# Designing a minibinder against a RelE/ParE family toxin

The target is a type II toxin-antitoxin system RelE/ParE family toxin.

Target sequence: MIKVTAHAKQRFRERFRLQFNPEIFRGGNEAYMLRKLFREAKSVDFALRQCPGRYNALCVKHGRKVRISKVRNIVFVHSEVSDETVIYTVLQEGSYLADMKF

Starting binder sequence: NLFLSESERRKRRRLKEIADAMNSIFNKMPEYEEKAKRGEGEIVLRFKGEEIVLRTEKEVDAFLDELLALHDEVNAA

A model of the two together, with the target as the first chain:
């Protein structure tokens, strides 16, 4: 089960609407789009090991240990809780994570 | 609007057409997923004047990939 938070949907609209066209977001189907993209994403957790301060900040912000996965220029911040994956937010590669190598 | 070129208006129409196709698929996904449990179900939509019939999860996923690729081409033009 992949759960998408309201925050993740909001950040997807804010950060990727020019890339994905505002009309996609008028359908109200951000969760389906994010689940589709996440299933194709690959783990990039190794990049957080290069930036422990960044990792700690993300974990504090979301209240738990987080993982990152990437597809296209989209970086998912997520975790598993029980048998459920939760997507907390999306980041644009090259903006927030510009100093991390993928 | 008043300051959009014909090229920009055409680009917007094409991007809207692609988005409408994606949203059509997503809106039908709950019904499709329920029927697929019984080996039934399909998603039918129109795109560029043609009827598209998607009968498997692999076909749905592949067509969404095609729409995303087309979106990238149009958006970058």
């Amino acid at each position: 089960m992949i759960k998408v938070t309201a925050h993740a949907k909001q950040r997807f609209r804010e950060r990727f609407r020019l890339q994905f066209n505002p009309e996609i977001f008028r359908g109200g189907n951000e969760a389906y789009m994010l689940r589709k993209l996440f299933r194709e994403a690959k783990s990039v957790d190794f990049a957080l090991r290069q930036c422990p301060g960044r990792y700690n900040a993300l974990c504090v912000k979301h209240g738990r240990k987080v993982r990152i996965s990437k597809v296209r220029n989209i970086v998912f911040v997520h975790s598993e809780v029980s048998d459920e994956t939760v997507i907390y937010t999306v980041l644009q590669e090259g903006s927030y994570l510009a100093d991390m190598k993928f | 609007n008043l300051f959009l070129s014909e090229s920009e208006r055409r680009k917007r129409r094409r991007l809207k057409e692609i988005a409408d196709a994606m949203n059509s698929i997503f809106n039908k996904m709950p019904e499709y997923e329920e029927k697929a449990k019984r080996g039934e179900g399909e998603i039918v939509l129109r795109f560029k004047g043609e009827e598209i019939v998607l009968r498997t999860e692999k076909e749905v996923d592949a067509f969404l990939d095609e729409l995303l690729a087309l979106h990238d081409e149009v958006n970058a033009a």

All structures and binding effects described here come from computation, not from measurement.

## D65S

The binder is changed by D65S, in its second helix. What follows for predicted binding is enhancement.

In the starting design, the binder's Asp65 forms a salt bridge with target Lys36 but also lies close to the like charge of target Glu40. Ser65 hydrogen bonds to both. A neutral hydroxyl can donate and accept hydrogen bonds, so it probably suits this mixed-charge patch better than a carboxylate does. Elsewhere, binder Asp61 is no longer close to Glu40, and binder Asn75 loses a hydrogen bond to the backbone of target Leu18. This variant becomes the baseline, the best design so far, on which the next mutation is made.

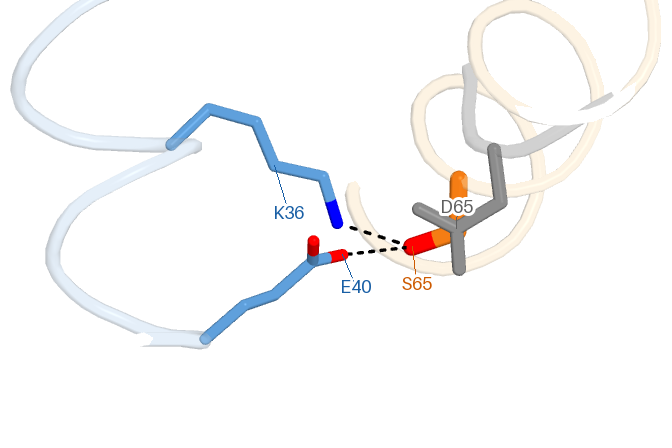
D65S beside target Lys36 and Glu40, with the old side chain in gray, the new one in orange and target residues in blue. Each close-up shows one of several predicted models, with close polar atoms joined by dashes; the text goes by what most predictions agree on, which may be fewer bonds.

## A19Y

Set against the baseline, the A19Y variant is predicted to bind far more weakly.

Ala19, in the binder's first helix, rests against target Glu23 and Ile24. With tyrosine here, the binder cannot be placed reliably on the target, so there are no new contacts to interpret. A reasonable inference is that a space suited to a methyl group cannot hold an aromatic ring. Ala19 stays.

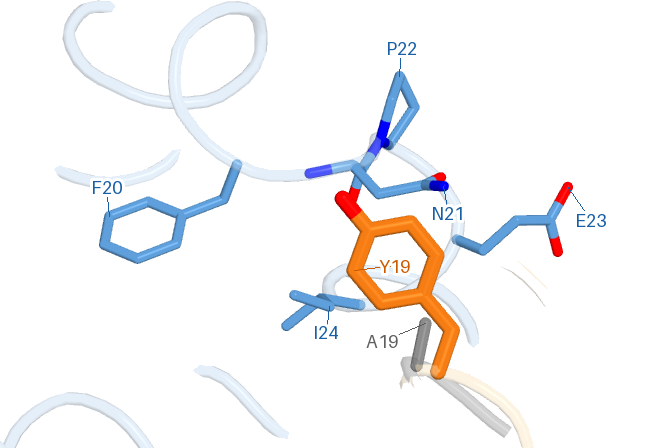
A19Y laid onto the baseline's pose, near target Phe20, Asn21, Pro22, Glu23 and Ile24.

## A19I

For A19I, the computed effect on binding is strongly unfavorable.

Alanine's fit against target Glu23 and Ile24 again gives way to a model with no dependable binding arrangement. Isoleucine is nonpolar and might seem a natural partner for Ile24, but it branches right beside the backbone. Matching the chemistry probably does not help when the side chain needs more room than is available. The mutation is dropped.

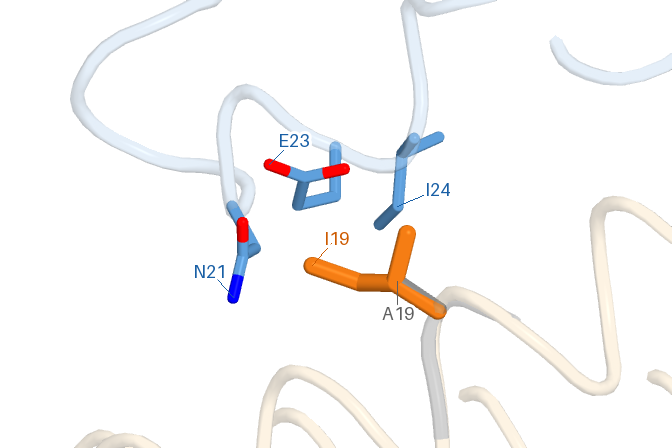
A19I laid onto the baseline's pose, with target Asn21, Glu23 and Ile24.

## Y32F

Consider Y32F, which tends to leave predicted binding alone.

The binder's Tyr32 lies in the first helix and makes no consistent contact with the target, and neither does phenylalanine. Removing the hydroxyl therefore costs no direct interaction. Elsewhere, binder Lys16 is no longer near the like charge of target Arg26, and binder Asn23 stops packing against target Ile24, with no evident net effect. The baseline keeps its tyrosine.

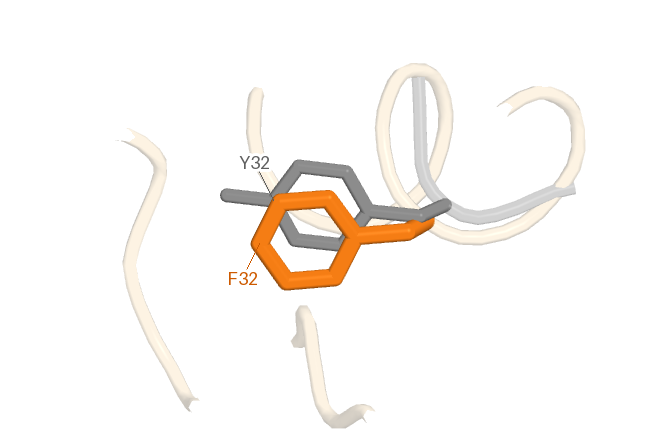
Y32F on the binder, with no target residue close enough to be drawn.

## L15R

With L15R, the binder ranks above the baseline in predicted binding.

Leu15, in the first helix, only grazes target Asn21 in the baseline. Arg15 packs against that residue and forms a backbone hydrogen bond with it, restoring contacts that leucine makes in the starting design. The gain may come from seating this part of the helix more firmly against the target loop. No salt bridge appears, so the contacts give no reason to credit the positive charge. L15R joins D65S in the baseline.

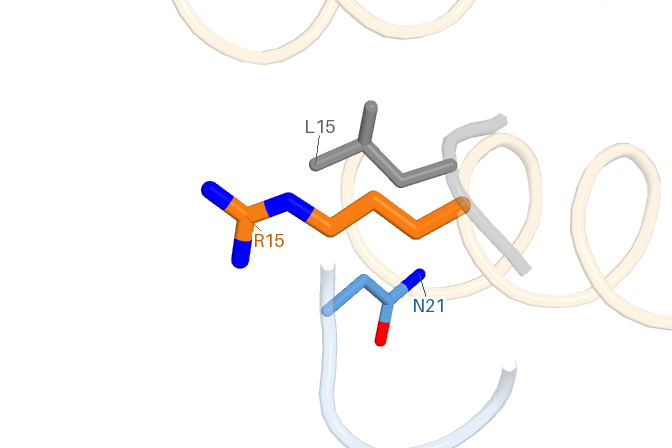
L15R next to target Asn21.

## A19V

The sequence containing A19V is predicted to bind the target much more loosely.

Valine gives up alanine's packing against target Glu23 and Ile24 and only brushes Asn21. The binder shifts, and its Arg15 loses the backbone hydrogen bond to Asn21, while its Asn23 loses hydrogen bonds to the backbones of Glu23 and Ile24.

New contacts do form: binder Phe26 meets target Ile24, and binder Glu33 and Glu57 make salt bridges with target Arg35 and Arg39, respectively. They evidently do not compensate. Just two extra methyl groups seem enough to unseat the helix from this surface, and the baseline retains alanine.

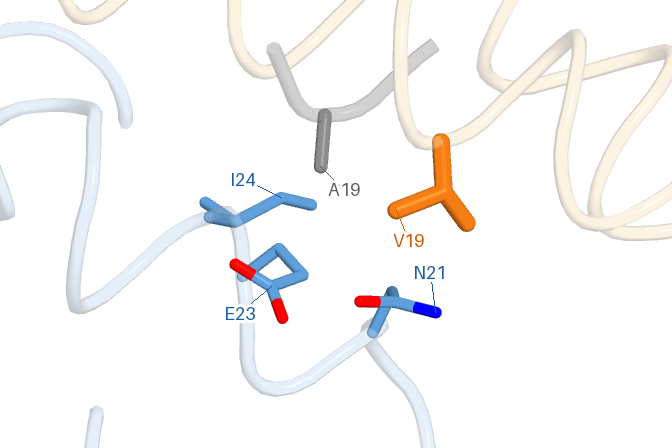
A19V with target Asn21, Glu23 and Ile24.

## N27H

The binder is changed by N27H, and what follows for modelled binding is impairment.

Asn27, in the binder's first helix, hydrogen bonds to target Asn29, whereas histidine makes only marginal contact with it. Both side chains can form hydrogen bonds, but the larger ring probably cannot put a donor or acceptor where the compact amide does. Asn27 is kept.

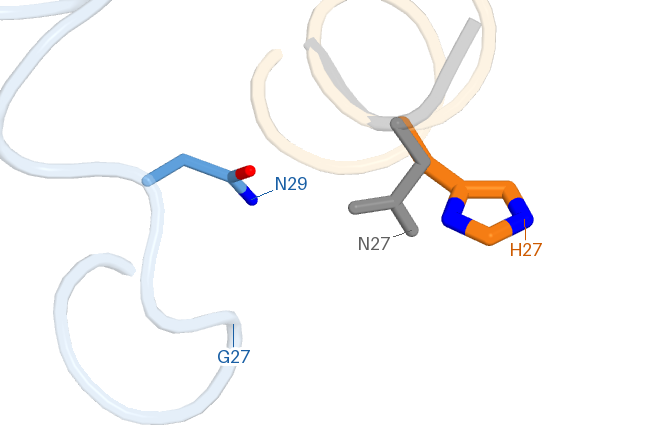
N27H near target Gly27 and Asn29.

## H71Q

Compared with the baseline, the H71Q variant is predicted to bind more tightly.

His71, in the binder's second helix, lies against target Phe20 and hydrogen bonds to the backbone of target Gln19. Gln71 bonds instead to the backbone of Phe20 and to target Asn21, and packs against both residues. Its flexible side chain ends in an amide that can donate and accept at once, which plausibly fits this stretch better than a rigid ring.

Binder Asn75 also gains a hydrogen bond to the Phe20 backbone, while binder Asn23 loses one to the backbone of target Glu23. The baseline now carries D65S, L15R and H71Q.

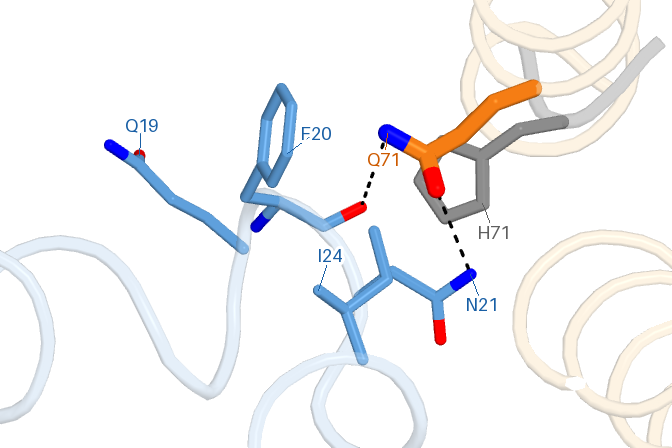
H71Q among target Gln19, Phe20, Asn21 and Ile24.

## A19K

The predicted effect of A19K on binding is highly unfavorable.

Replacing the methyl group that sits against target Glu23 and Ile24 leaves no trustworthy model of the complex. Lysine could in principle pair with Glu23, but a salt bridge helps only if the side chain fits. As with the uncharged replacements, size is the likely obstacle. The baseline is unchanged.

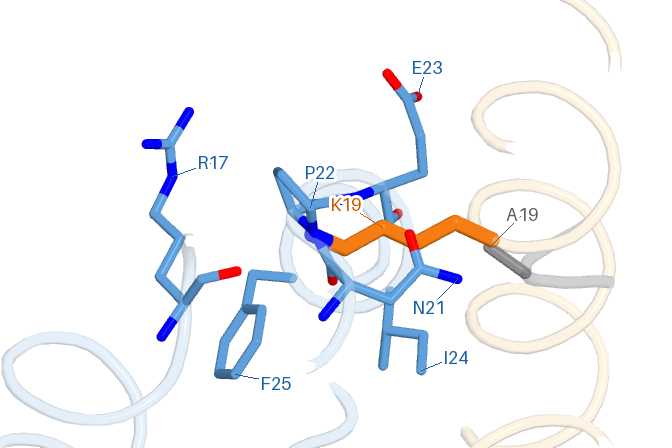
A19K laid onto the baseline's pose, with target residues including Asn21, Glu23 and Ile24.

## A19Y with L15R and H71Q present

Consider A19Y on the current baseline, where it greatly worsens predicted binding.

This time the model yields a bound arrangement, but a displaced one. Tyr19 packs against target Asn21 and Pro22, with a backbone hydrogen bond to Asn21, in place of alanine's contacts with Glu23 and Ile24. Binder Met22 and Asn23 now reach Asn21 too, and Asn23 packs against target Glu23. Meanwhile, binder Arg15 loses both its contacts with Asn21, and binder Lys16 leaves Glu23. The helix appears to accommodate the ring only by moving, and the mutation is not retained.

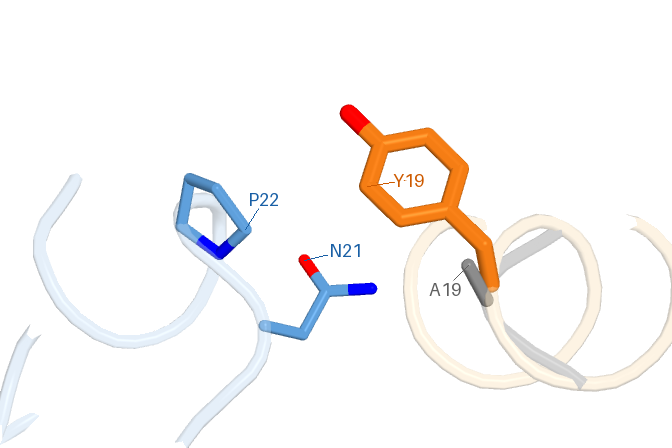
A19Y with target Asn21 and Pro22, the baseline binder laid onto the variant's pose.

## D61E

With D61E, the binder is expected to bind about as well as the baseline.

Asp61, in the binder's second helix, makes salt bridges with target Lys36 and Arg39 and a backbone hydrogen bond to Lys36. Glutamate preserves all of these and adds packing against Lys36. The long, flexible target side chains can probably meet a carboxylate at either reach. With no clear gain, Asp61 remains.

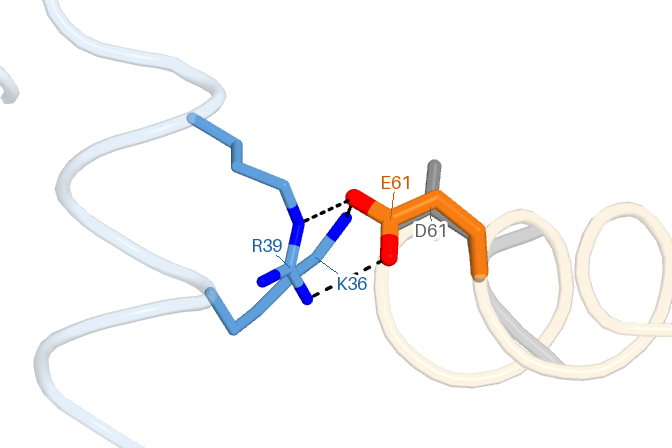
D61E beside target Lys36 and Arg39.

## A19N

The sequence containing A19N binds the target far more loosely in the prediction.

Asn19 hydrogen bonds to target Asn21 but forfeits the packing against target Glu23 and Ile24. The binder moves much as it does with tyrosine: its Met22 and Asn23 pick up contacts with Asn21, its Arg15 lets go of that residue, and its Asn23 replaces Lys16 against Glu23. Even a modest polar side chain seems too large here, so Ala19 stays.

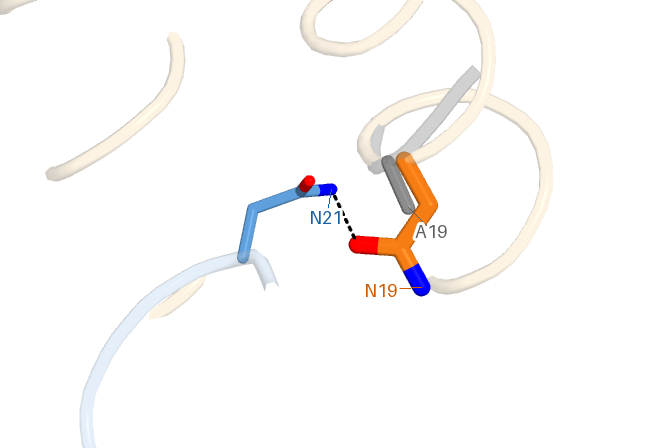
A19N with target Asn21, the baseline binder laid onto the variant's pose.

## R15E

The binder is changed by R15E, with no net effect on computed binding.

Glu15 keeps arginine's packing and backbone hydrogen bond with target Asn21. Other changes are mixed. Binder Asn23 and Asn75 gain hydrogen bonds to the backbones of target Glu23 and Gln19, respectively, but binder Asp61 approaches the like charge of target Glu40. Packing is also lost between binder Lys16 and target Glu23, and between binder Leu68 and target Leu37.

Tolerance of a charge reversal suggests that contact with Asn21 matters more than the sign of the charge. Arg15 is retained.

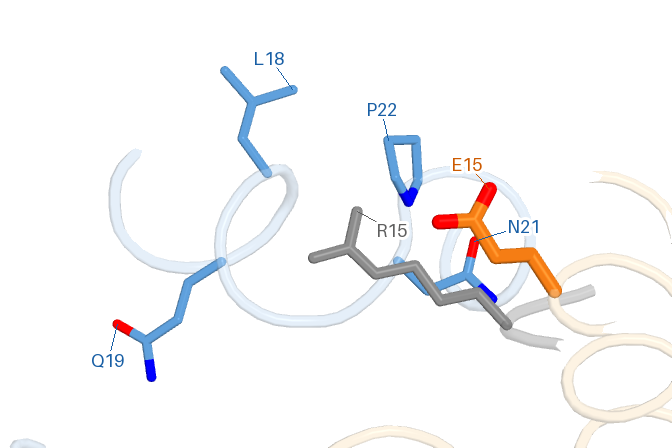
R15E near target Leu18, Gln19, Asn21 and Pro22.

## R15Y

Placed side by side, the R15Y variant and the baseline are predicted to bind about equally.

Tyr15 also lies against target Asn21 and maintains the backbone hydrogen bond, although binder Asn75 loses its bond to the backbone of target Phe20. Positive, negative and aromatic side chains thus all serve at this position. The contacts do not reveal why leucine holds Asn21 less consistently. The baseline continues with arginine.

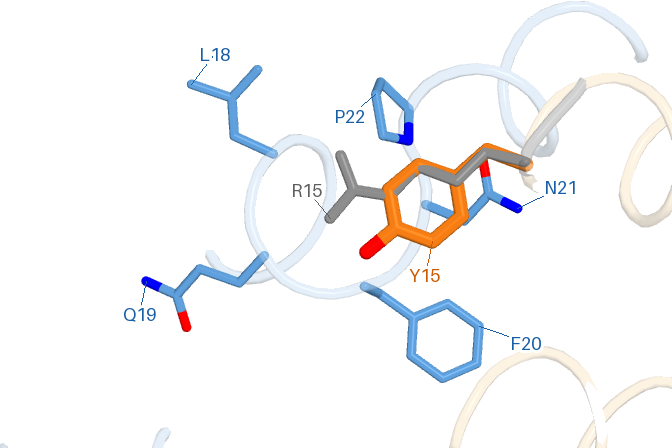
R15Y alongside the target stretch from Leu18 to Pro22.

## L68M

For L68M, the modelled effect on binding is unfavorable.

Leu68, in the binder's second helix, nestles against target Phe20, Lys36 and Leu37. Methionine keeps the latter two contacts but exchanges Phe20 for target Met33. Since both side chains are hydrophobic and similar in size, the difference probably lies in shape: branched leucine reaches the aromatic residue, while linear, more flexible methionine settles elsewhere. Leu68 stays.

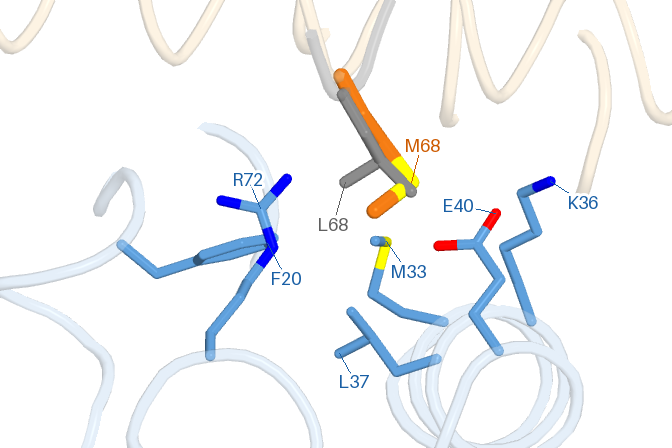
L68M among target residues including Phe20, Met33, Lys36 and Leu37.

## F26K

Consider F26K, which sharply worsens predicted binding.

Phe26, in the binder's first helix, spreads its ring across target Asn29, Tyr32 and Met33. The lysine variant finds no reliable placement on the target. The likely explanation is that it removes a broad nonpolar surface and introduces a charge that is costly to shield from water. Phenylalanine is kept.

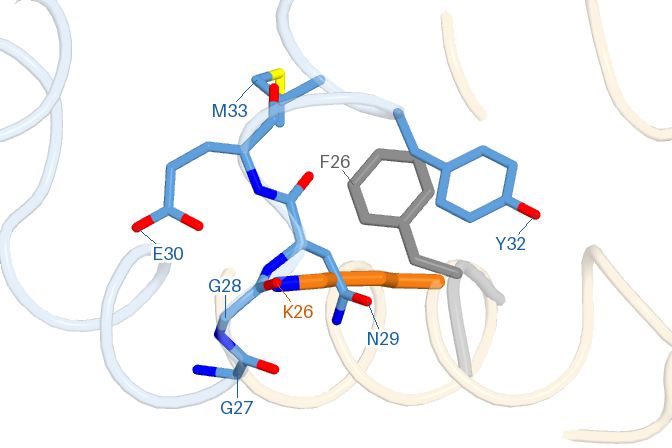
F26K laid onto the baseline's pose, with target residues including Asn29, Tyr32 and Met33.

## L68E

With L68E, the binder ranks far below the baseline in predicted binding.

Where leucine contacts target Phe20, Lys36 and Leu37, glutamate leaves the complex too uncertain to interpret. Although Lys36 offers an opposite charge, the carboxylate would probably be forced among nonpolar groups and near target Glu40. Together with L68M, this suggests that changing the shape here is costly and adding a negative charge is more so. The mutation is discarded.

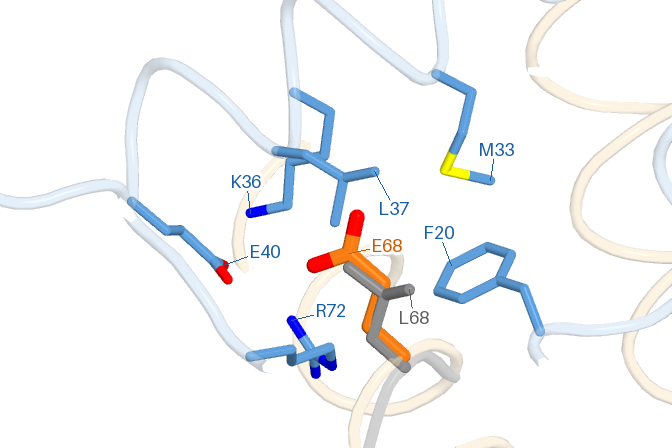
L68E laid onto the baseline's pose, with target residues including Phe20, Lys36, Leu37 and Glu40.

## A19Q

The sequence containing A19Q is expected to hold the target much more loosely.

The binder's Gln19 makes a backbone hydrogen bond to target Asn21 but lacks alanine's packing against target Glu23 and Ile24. The displacement resembles that with asparagine: binder Met22 and Asn23 take over from Arg15 at Asn21, and binder Asn23 takes over from Lys16 at Glu23. A longer, more flexible amide apparently does not solve the shortage of space. Alanine is retained.

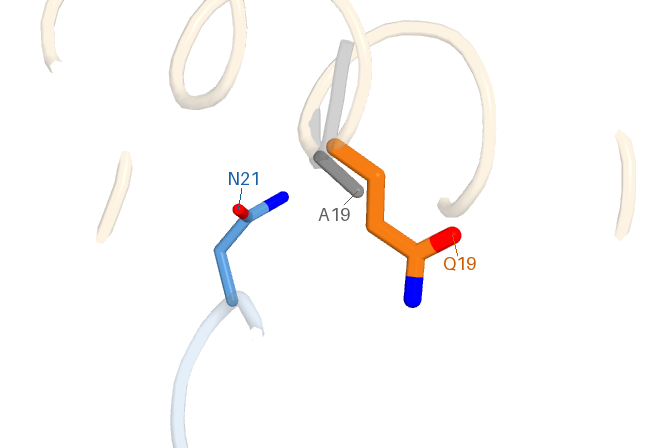
A19Q with target Asn21, the baseline binder laid onto the variant's pose.

## The design with L15R, D65S and H71Q

The best design overall carries L15R, D65S and H71Q. It is predicted to bind far better than the starting design, and its interface is modelled with confidence.

Final binder sequence: NLFLSESERRKRRRRKEIADAMNSIFNKMPEYEEKAKRGEGEIVLRFKGEEIVLRTEKEVDAFLSELLALQDEVNAA

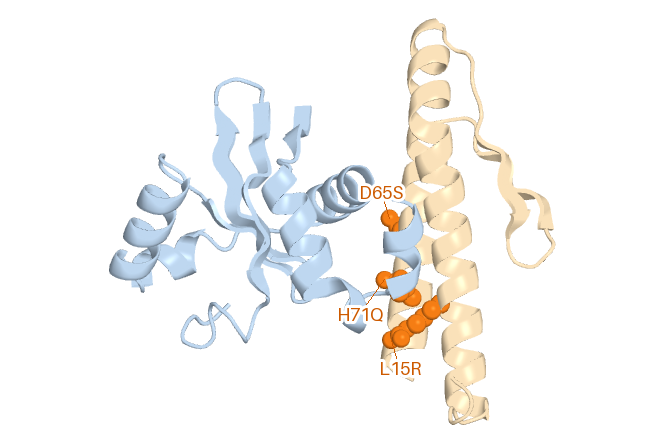
The whole final complex, with the target in pale blue, the binder in pale orange and the side chains from L15R, D65S and H71Q as orange spheres.

## What this target wants from a binder

The predictions favor a close nonpolar fit built from both helices. Binder Ala19 sits against target Glu23 and Ile24, binder Phe26 covers target Asn29, Tyr32 and Met33, and binder Leu68 meets target Phe20, Lys36 and Leu37. These positions appear to call for a very small side chain, an aromatic ring and a branched hydrophobic side chain, respectively. Binder Met22, Met29, Pro30 and Leu64 add packing, though no variant tests them.

Around this core, the predictions favor polar groups matched to their neighbors: Ser65 for target Lys36 and Glu40, Gln71 for target Phe20 and Asn21, and Asn27 for target Asn29. Binder position 61 accepts either acidic residue opposite target Lys36 and Arg39. Position 15 does about equally well with arginine, glutamate or tyrosine, each maintaining contact with target Asn21.

On the binder, the predictions argue against enlarging Ala19, putting charge in place of Phe26 or Leu68, exchanging Leu68 for methionine, using histidine at positions 27 or 71, and keeping aspartate at position 65. In these models, new hydrogen bonds or salt bridges do not make up for moving the first helix out of its close fit against the target.